Mutational Analysis of a Minibinder Against a SnoaL-like Domain

The target is a SnoaL-like domain-containing protein from Streptomyces, and the site considered here poses a mixed chemical problem. A strand offers backbone groups for hydrogen bonding, while a neighbouring helix presents greasy side chains interspersed with glutamates. A binder must therefore pair with the strand, cover the hydrophobic patches and answer the negative charge, all with one small surface. Every structure and every binding outcome described below was computed from a modelled interface; none was measured.

Target sequence: MSAPALPAPHTTPTAPPAPPAPQTAGAGAGAGVDEAAVHALVRDWYAALDRHEEVSGLLRMLAPQGLVMQFPEGTIEGIEGFSLWYETVTHLFFDEIHDITAVHIEPPDPAPGAGGVPGAGGELVRVGVEVRWQTRRWMAPAATSQWLGFDAAQSWTLTPAPDGSLRILTYRVDSLTPLPGSAPL

Starting binder, 63 residues: MTLAEKIREAMEDGTFKKYGSGLFRFFLLLLENDPEAAERIYERVPRSASPAQRRRRRRRRRR

Predicted complex (target, then binder):
Amino acid sequence: MSAPALPAPHTTPTAPPAPPAPQTAGAGAGAGVDEAAVHALVRDWYAALDRHEEVSGLLRMLAPQGLVMQFPEGTIEGIEGFSLWYETVTHLFFDEIHDITAVHIEPPDPAPGAGGVPGAGGELVRVGVEVRWQTRRWMAPAATSQWLGFDAAQSWTLTPAPDGSLRILTYRVDSLTPLPGSAPL
Amino acid sequence: MTLAEKIREAMEDGTFKKYGSGLFRFFLLLLENDPEAAERIYERVPRSASPAQRRRRRRRRRR
């Protein structure tokens, strides 16, 4: 899974004066990562998970091709794999809370001064995400549930979609540290 | 055939492999907790993608 190797500079250094503006929309847009969009995506993702929203709402946040998610229980591939996983886990876990404790947007790698090619349009954005996850899991055949709590550190890559939104392409749980009193996963 | 046996057979014939290994652990737990939901989810997996599965179904129907 080599998704993280695609940052490139988005703008020209040492800007000459901007030309007079008869340009079409989008001309001169050369800013780096839209950090507000990244924060909104992370927030919206976990809000959707916590509400157990219809799967179609989560699919709009995912890359339609090439999706890979690495969970502690194993890897899920593609939006079809995600959809099956999502329906499975939303029947098992309830009262979910994801408290986002950090979002780290990685700068793009330095421009390849050694003659590399800057990323073609649609550069990947690398994001570190830290969450405190709490949930309950029903334990058949008992009429009870177990509380689970973890601090999770995660690495995401985001890709632009044709509609201009950012979407999750890779999603990896790097570590999952139990909170005191958590049942095991 | 039980749902657990159907799942094991799908693992052996590669039906789930393209979706990744992460589905199976919680799916088996779901079978214990809510077997009707597990059956509905299992039925969404495209089991007819394998030529061997299609051939076995036809022979069973004798058509």

In the starting model, binder residues Y19, S21 and G22 formed backbone hydrogen bonds with target strand residues E77 and T75. Binder helix 3 supplied L23, F26, L29 and L30, which covered target residues including L84, W85, V89 and L92. Binder R44, on helix 4, formed a salt bridge with target E87. Each variant below was compared with the best design so far, called the baseline.

1. The first variant carried the mutations R44K and S48K. In the baseline, R44 on helix 4 formed a salt bridge with target E87, whereas S48, in a loop, had no steady target contact. It was the R44K/S48K variant whose binding was assessed here, and that binding was predicted to be stronger than the baseline's. K44 kept the salt bridge, as expected of another positively charged side chain, and K48 still touched nothing steadily. The contacts therefore do not explain the gain. R44K/S48K became the baseline.

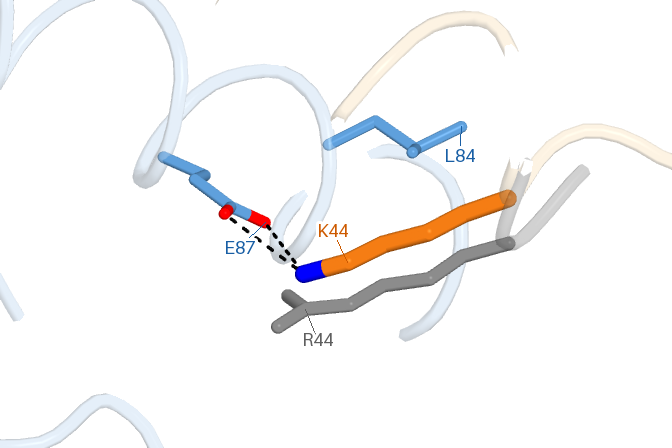
Close-up of R44K, with the old side chain in gray, the new one in orange and target residues L84 and E87 in blue. Throughout, dashed lines are the polar contacts of just the one model drawn; the discussion ignores those that don't recur across predictions.

2. The next variant combined T15V, on helix 2, with F26A, on helix 3. T15 had no steady target contact, but F26 packed against target E73, V89, L92, F93 and L185. What happened to predicted binding with T15V/F26A was that it went up by a large margin. A26 made only light contact with W85, T88, V89 and L92. Elsewhere, Y19 gained a hydrogen bond to E80 and P46 came to rest on the same residue, while N33 lost its side-chain bond to the A140 backbone. The small alanine may have let the binder settle differently, though neither mutation was tested alone. T15V/F26A was carried forward.

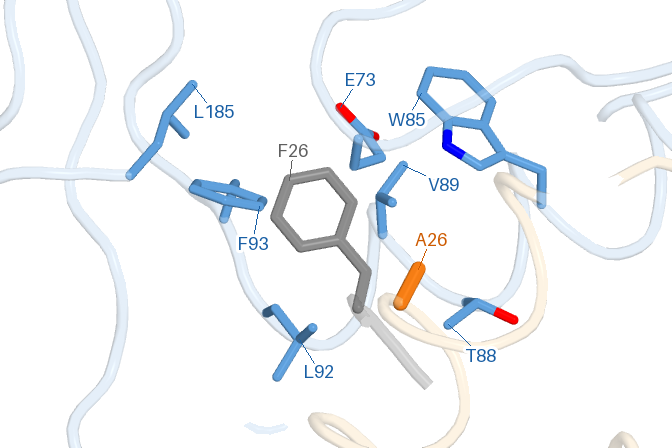
Close-up of F26A, with target residues E73, W85, T88, V89, L92, F93 and L185.

3. The mutations R25T and N33Q, both on helix 3, were then introduced. R25 had no steady target contact in this baseline, and N33 packed against target A140. The effect of R25T/N33Q on target engagement was a predicted reduction relative to the baseline. T25 packed on E73 and its side chain bonded to that residue's backbone, but Q33 only grazed L92, W138 and A140. K44 also packed on E87, while P46 lost E80. The longer glutamine perhaps fitted less well beside A140, although the pair leaves the cause open. The baseline was retained.

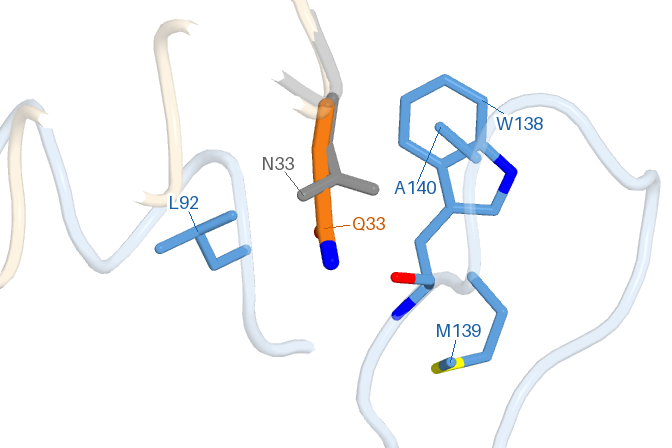
Close-up of N33Q, with target residues L92, W138, M139 and A140.

4. This variant paired A26Q, on helix 3, with D34K, in the following loop. A26 lay lightly against target W85, T88, V89 and L92, and D34 lightly against H91 and W138. It was the A26Q/D34K variant whose binding was assessed here, and that binding was predicted to be stronger than the baseline's. Q26 packed on E73 and V89, while K34 packed on W138 and used its side chain to bond to the H91 backbone. N33 regained its side-chain bond to the A140 backbone, but the contacts of Y19 and P46 with E80 described earlier were lost. Longer polar side chains probably reached target surface that the shorter ones had missed. A26Q/D34K became the baseline.

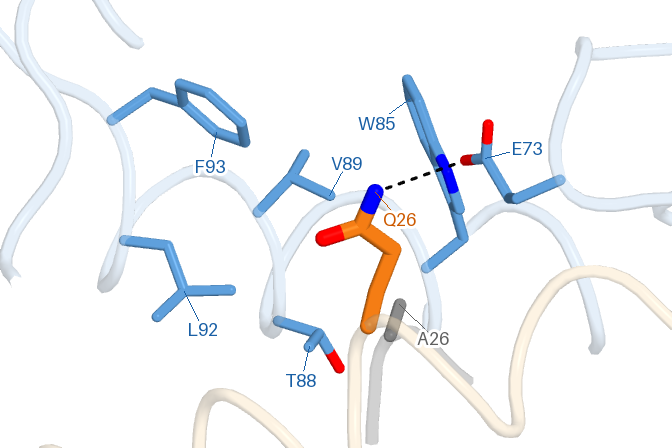
Close-up of A26Q, with target residues E73, W85, T88, V89, L92 and F93.

5. Here Y19F, on helix 2, was combined with R61V, on helix 5. Y19 formed a backbone hydrogen bond with target E77 and packed on E80, G81 and L84; R61 had no steady contact. What happened to predicted binding with Y19F/R61V was that it went down sharply. The model gave no reliable placement of the binder, so no new contacts can be read. Phenylalanine keeps the aromatic ring but loses the polar hydroxyl, which may matter near the glutamates. The baseline stood.

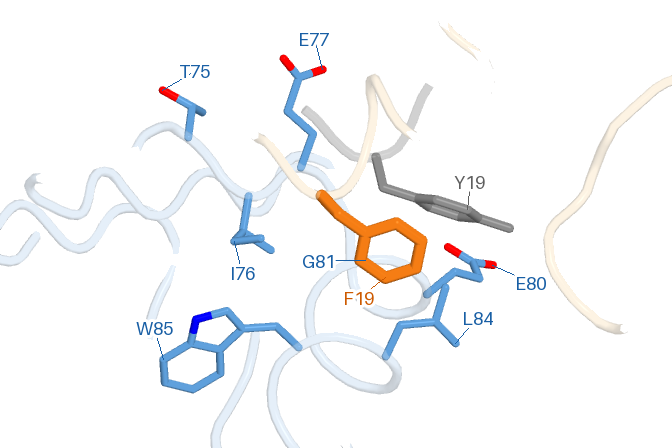
Close-up of Y19F, laid onto the earlier design's pose, with target residues T75, I76, E77, E80, G81, L84 and W85.

6. The mutations K34F and K44D removed two positive charges. K34 bonded through its side chain to the H91 backbone and packed on W138, while K44 formed the salt bridge with E87. The effect of K34F/K44D on target engagement was a large predicted reduction relative to the baseline. Again the binder could not be placed with confidence. Aspartate at position 44 would probably repel the like-charged E87, but the share of K34F is unknown. The baseline was unchanged.

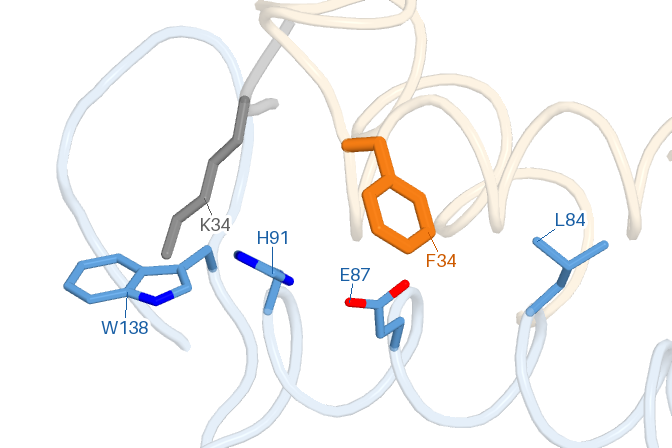
Close-up of K34F, laid onto the earlier design's pose, with target residues L84, E87, H91 and W138.

7. Y19F was next joined with L29Q, on helix 3. Y19 had the E77 backbone bond and the packing on E80, G81 and L84 already described, and L29 packed on target L92. It was the Y19F/L29Q variant whose binding was assessed here, and that binding was predicted to be far weaker than the baseline's. No dependable pose emerged. Polar glutamine is probably a poor partner for greasy L92, though Y19F may have contributed as well. The baseline was kept.

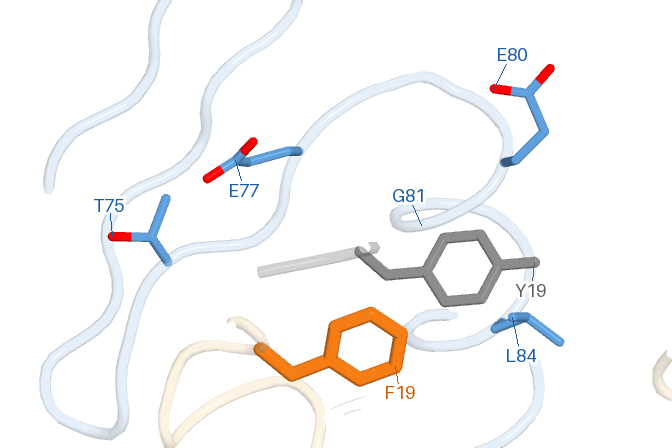
Close-up of Y19F, laid onto the earlier design's pose, with target residues T75, E77, E80, G81 and L84.

8. This variant carried R25A, on helix 3, and A37P, on helix 4. In this baseline R25 packed on target E73, and A37 packed on H91. What happened to predicted binding with R25A/A37P was that it fell steeply. The new side chains could not be located reliably against the target. Proline is generally poorly tolerated within a helix, so A37P may have disturbed the binder itself, but the loss of R25 cannot be excluded. The baseline remained in place.

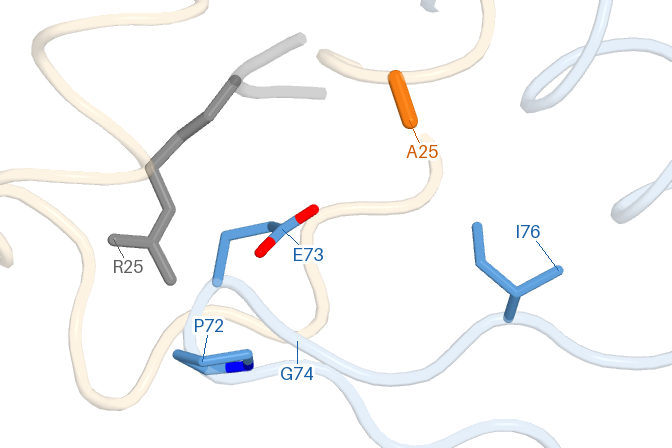
Close-up of R25A, laid onto the earlier design's pose, with target residues P72, E73, G74 and I76.

9. Two adjacent helix 3 residues were changed by R25Y and Q26R. R25 packed on target E73, and Q26 on E73 and V89. The effect of R25Y/Q26R on target engagement was a large predicted reduction relative to the baseline. R26 formed a salt bridge with E73 and packed on L92 and F93 too, but Y25 had no steady contact and the binder shifted. F16 and F27 moved onto L84 and L23 onto T88, while the backbone bonds of Y19 to E77 and S21 to T75 disappeared, as did Y19's packing on E80. The new salt bridge apparently did not repay those losses. The baseline was retained.

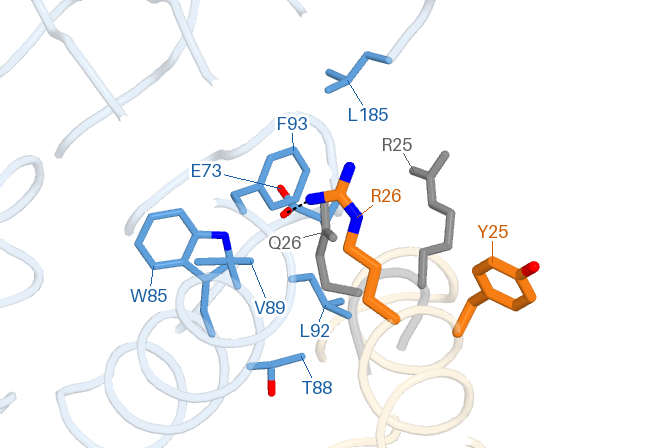
Close-up of R25Y and Q26R, with target residues E73, W85, T88, V89, L92, F93 and L185.

10. Y19Q, on helix 2, was paired with F27N, on helix 3. Besides the Y19 contacts with E77, E80, G81 and L84, this affected F27, which packed on target T88. It was the Y19Q/F27N variant whose binding was assessed here, and that binding was predicted to be far weaker than the baseline's. The modelled position was too uncertain to yield contacts. Both mutations replaced an aromatic ring with a smaller polar group, which probably cost packing. The baseline stood.

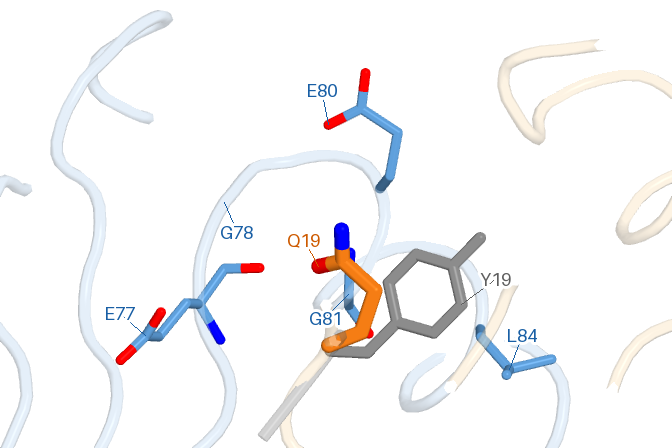
Close-up of Y19Q, with target residues E77, G78, E80, G81 and L84.

11. Y19Q then appeared with G22H, on helix 3. G22 formed a backbone hydrogen bond with target T75, alongside the Y19 contacts. What happened to predicted binding with Y19Q/G22H was that it dropped markedly. Q19 bonded through its side chain to the E77 backbone and H22 packed on E73, but the backbone bonds of Y19, S21 and G22 were lost, with S21's side-chain bond to T75. Q26 also left V89. As the binder shifted, F16 and F27 reached L84 and N33 reached W138. Histidine's bulk may have crowded a site where glycine has no side chain. The baseline was unchanged.

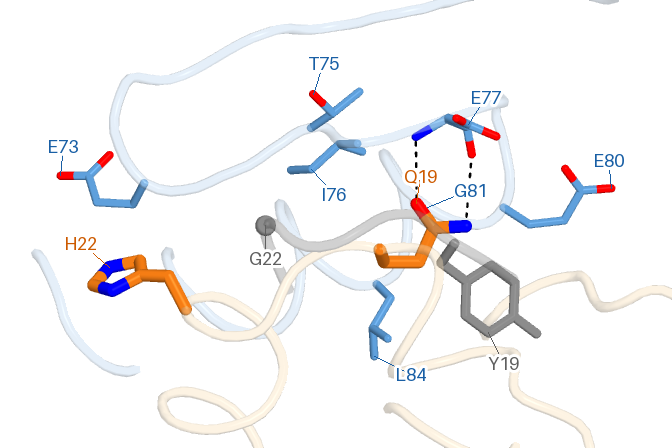
Close-up of Y19Q and G22H, with target residues E73, T75, I76, E77, E80, G81 and L84.

12. Y19D, on helix 2, was tested with I41A, on helix 4. Y19 held its usual contacts, and I41 packed on target E87. The effect of Y19D/I41A on target engagement was a large predicted reduction relative to the baseline. A41 still packed on E87, but D19 had no steady contact. The binder moved: V15 and F16 reached L84, G22 exchanged its T75 backbone bond for one with E73, and S21 lost both bonds to T75. Negative aspartate was probably unwelcome near E77 and E80. The baseline was kept.

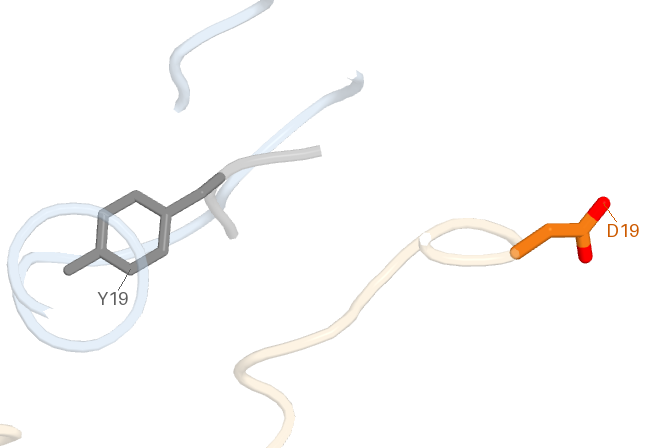
Close-up of Y19D, with the old binder laid onto the new pose and no target residue close enough to be drawn.

13. The mutations K18F, on helix 2, and L29Y, on helix 3, both introduced aromatic rings. K18 only brushed target E77, and L29 packed on L92. It was the K18F/L29Y variant whose binding was assessed here, and that binding was predicted to be far weaker than the baseline's. F18 packed on I76, G81 and L84; Y29 packed on L92 and A140 and bonded through its side chain to the A140 backbone. F16 reached E80 and L84, and K17 formed a backbone bond with E77. Y19, however, lost its own bond there and its packing on E80 and G81. The bulky F18 may have displaced Y19. The baseline remained.

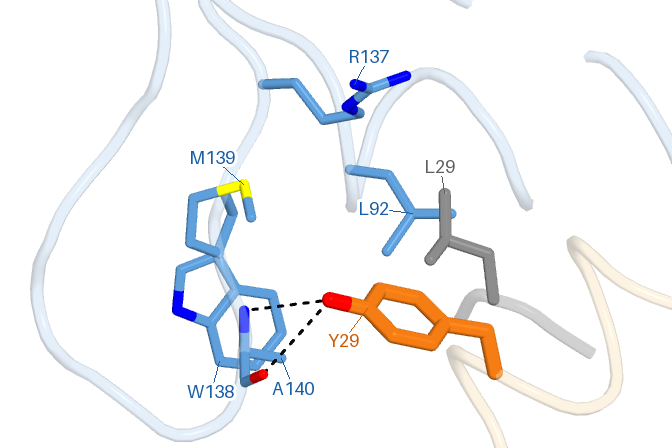
Close-up of L29Y, with target residues L92, R137, W138, M139 and A140.

14. D13E, on helix 1, and L31A, on helix 3, changed residues without steady target contacts. What happened to predicted binding with D13E/L31A was that it went down sharply. Neither new residue touched the target steadily, and K18 even gained a salt bridge with E80. The contacts do not explain the loss; the smaller alanine may have weakened packing inside the binder. The baseline was retained.

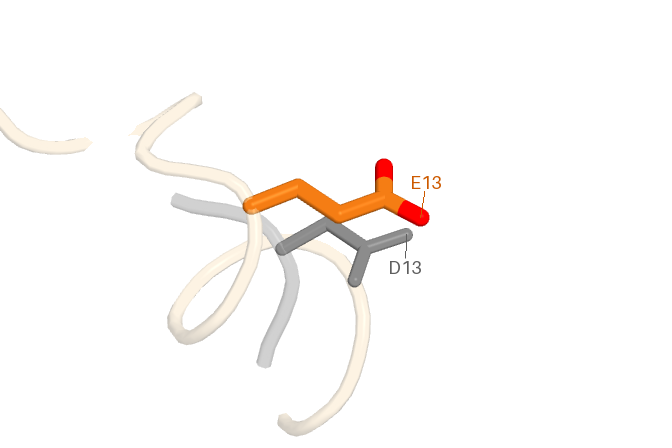
Close-up of D13E, with no target residue close enough to be drawn.

15. The last variant carried L23W and F27D, both on helix 3. L23 packed on target L84 and W85, and F27 on T88. The effect of L23W/F27D on target engagement was a large predicted reduction relative to the baseline. No trustworthy pose was obtained. Charged aspartate cannot replace the hydrophobic packing of F27, which may account for part of the loss, while the effect of L23W remains unresolved. The baseline stood.

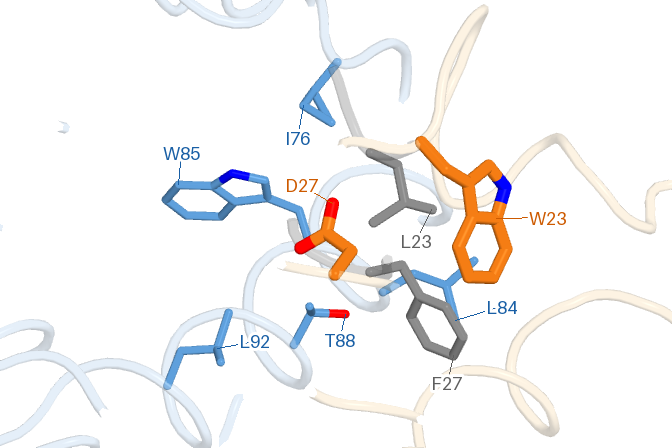
Close-up of L23W and F27D, laid onto the earlier design's pose, with target residues I76, L84, W85, T88 and L92.

The best design overall was thus the A26Q/D34K variant, which also carried R44K, S48K and T15V. Its binding was predicted to be far stronger than that of the starting design.

Final binder sequence: MTLAEKIREAMEDGVFKKYGSGLFRQFLLLLENKPEAAERIYEKVPRKASPAQRRRRRRRRRR

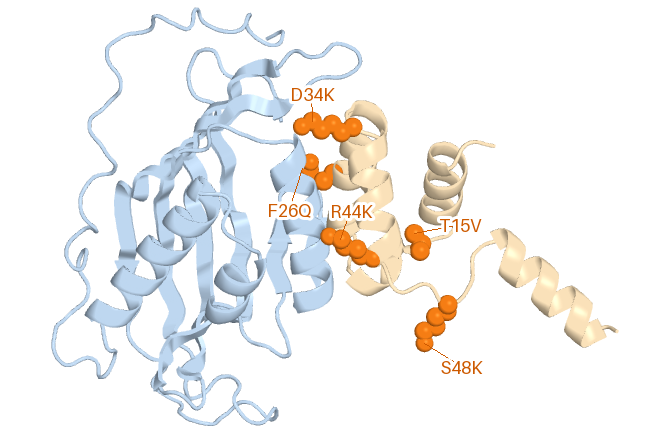
The whole final complex, with the target in pale blue, the binder in pale orange and the side chains that differ from the start as orange spheres.

Taken together, the predictions favor a binder that keeps its backbone bonds to target T75 and E77 through positions 19, 21 and 22. Tyrosine is favored at 19: phenylalanine, glutamine and aspartate all fared far worse, though always beside a second mutation. Glycine is the safer choice at 22. Positions 23, 27, 29 and 30 supply hydrophobic cover for L84, W85, T88 and L92, and the changes tried at 23, 27 and 29 all accompanied large losses. Position 26 did not need a large aromatic residue; glutamine served well there. Lysine suits 44, opposite E87, and probably 34, beside H91 and W138, while arginine at 25 and asparagine at 33 are best left alone. What to avoid is negative charge facing the glutamates, proline within helix 4, and new contacts bought by shifting the binder off the strand. Because the mutations came in pairs, these preferences remain provisional.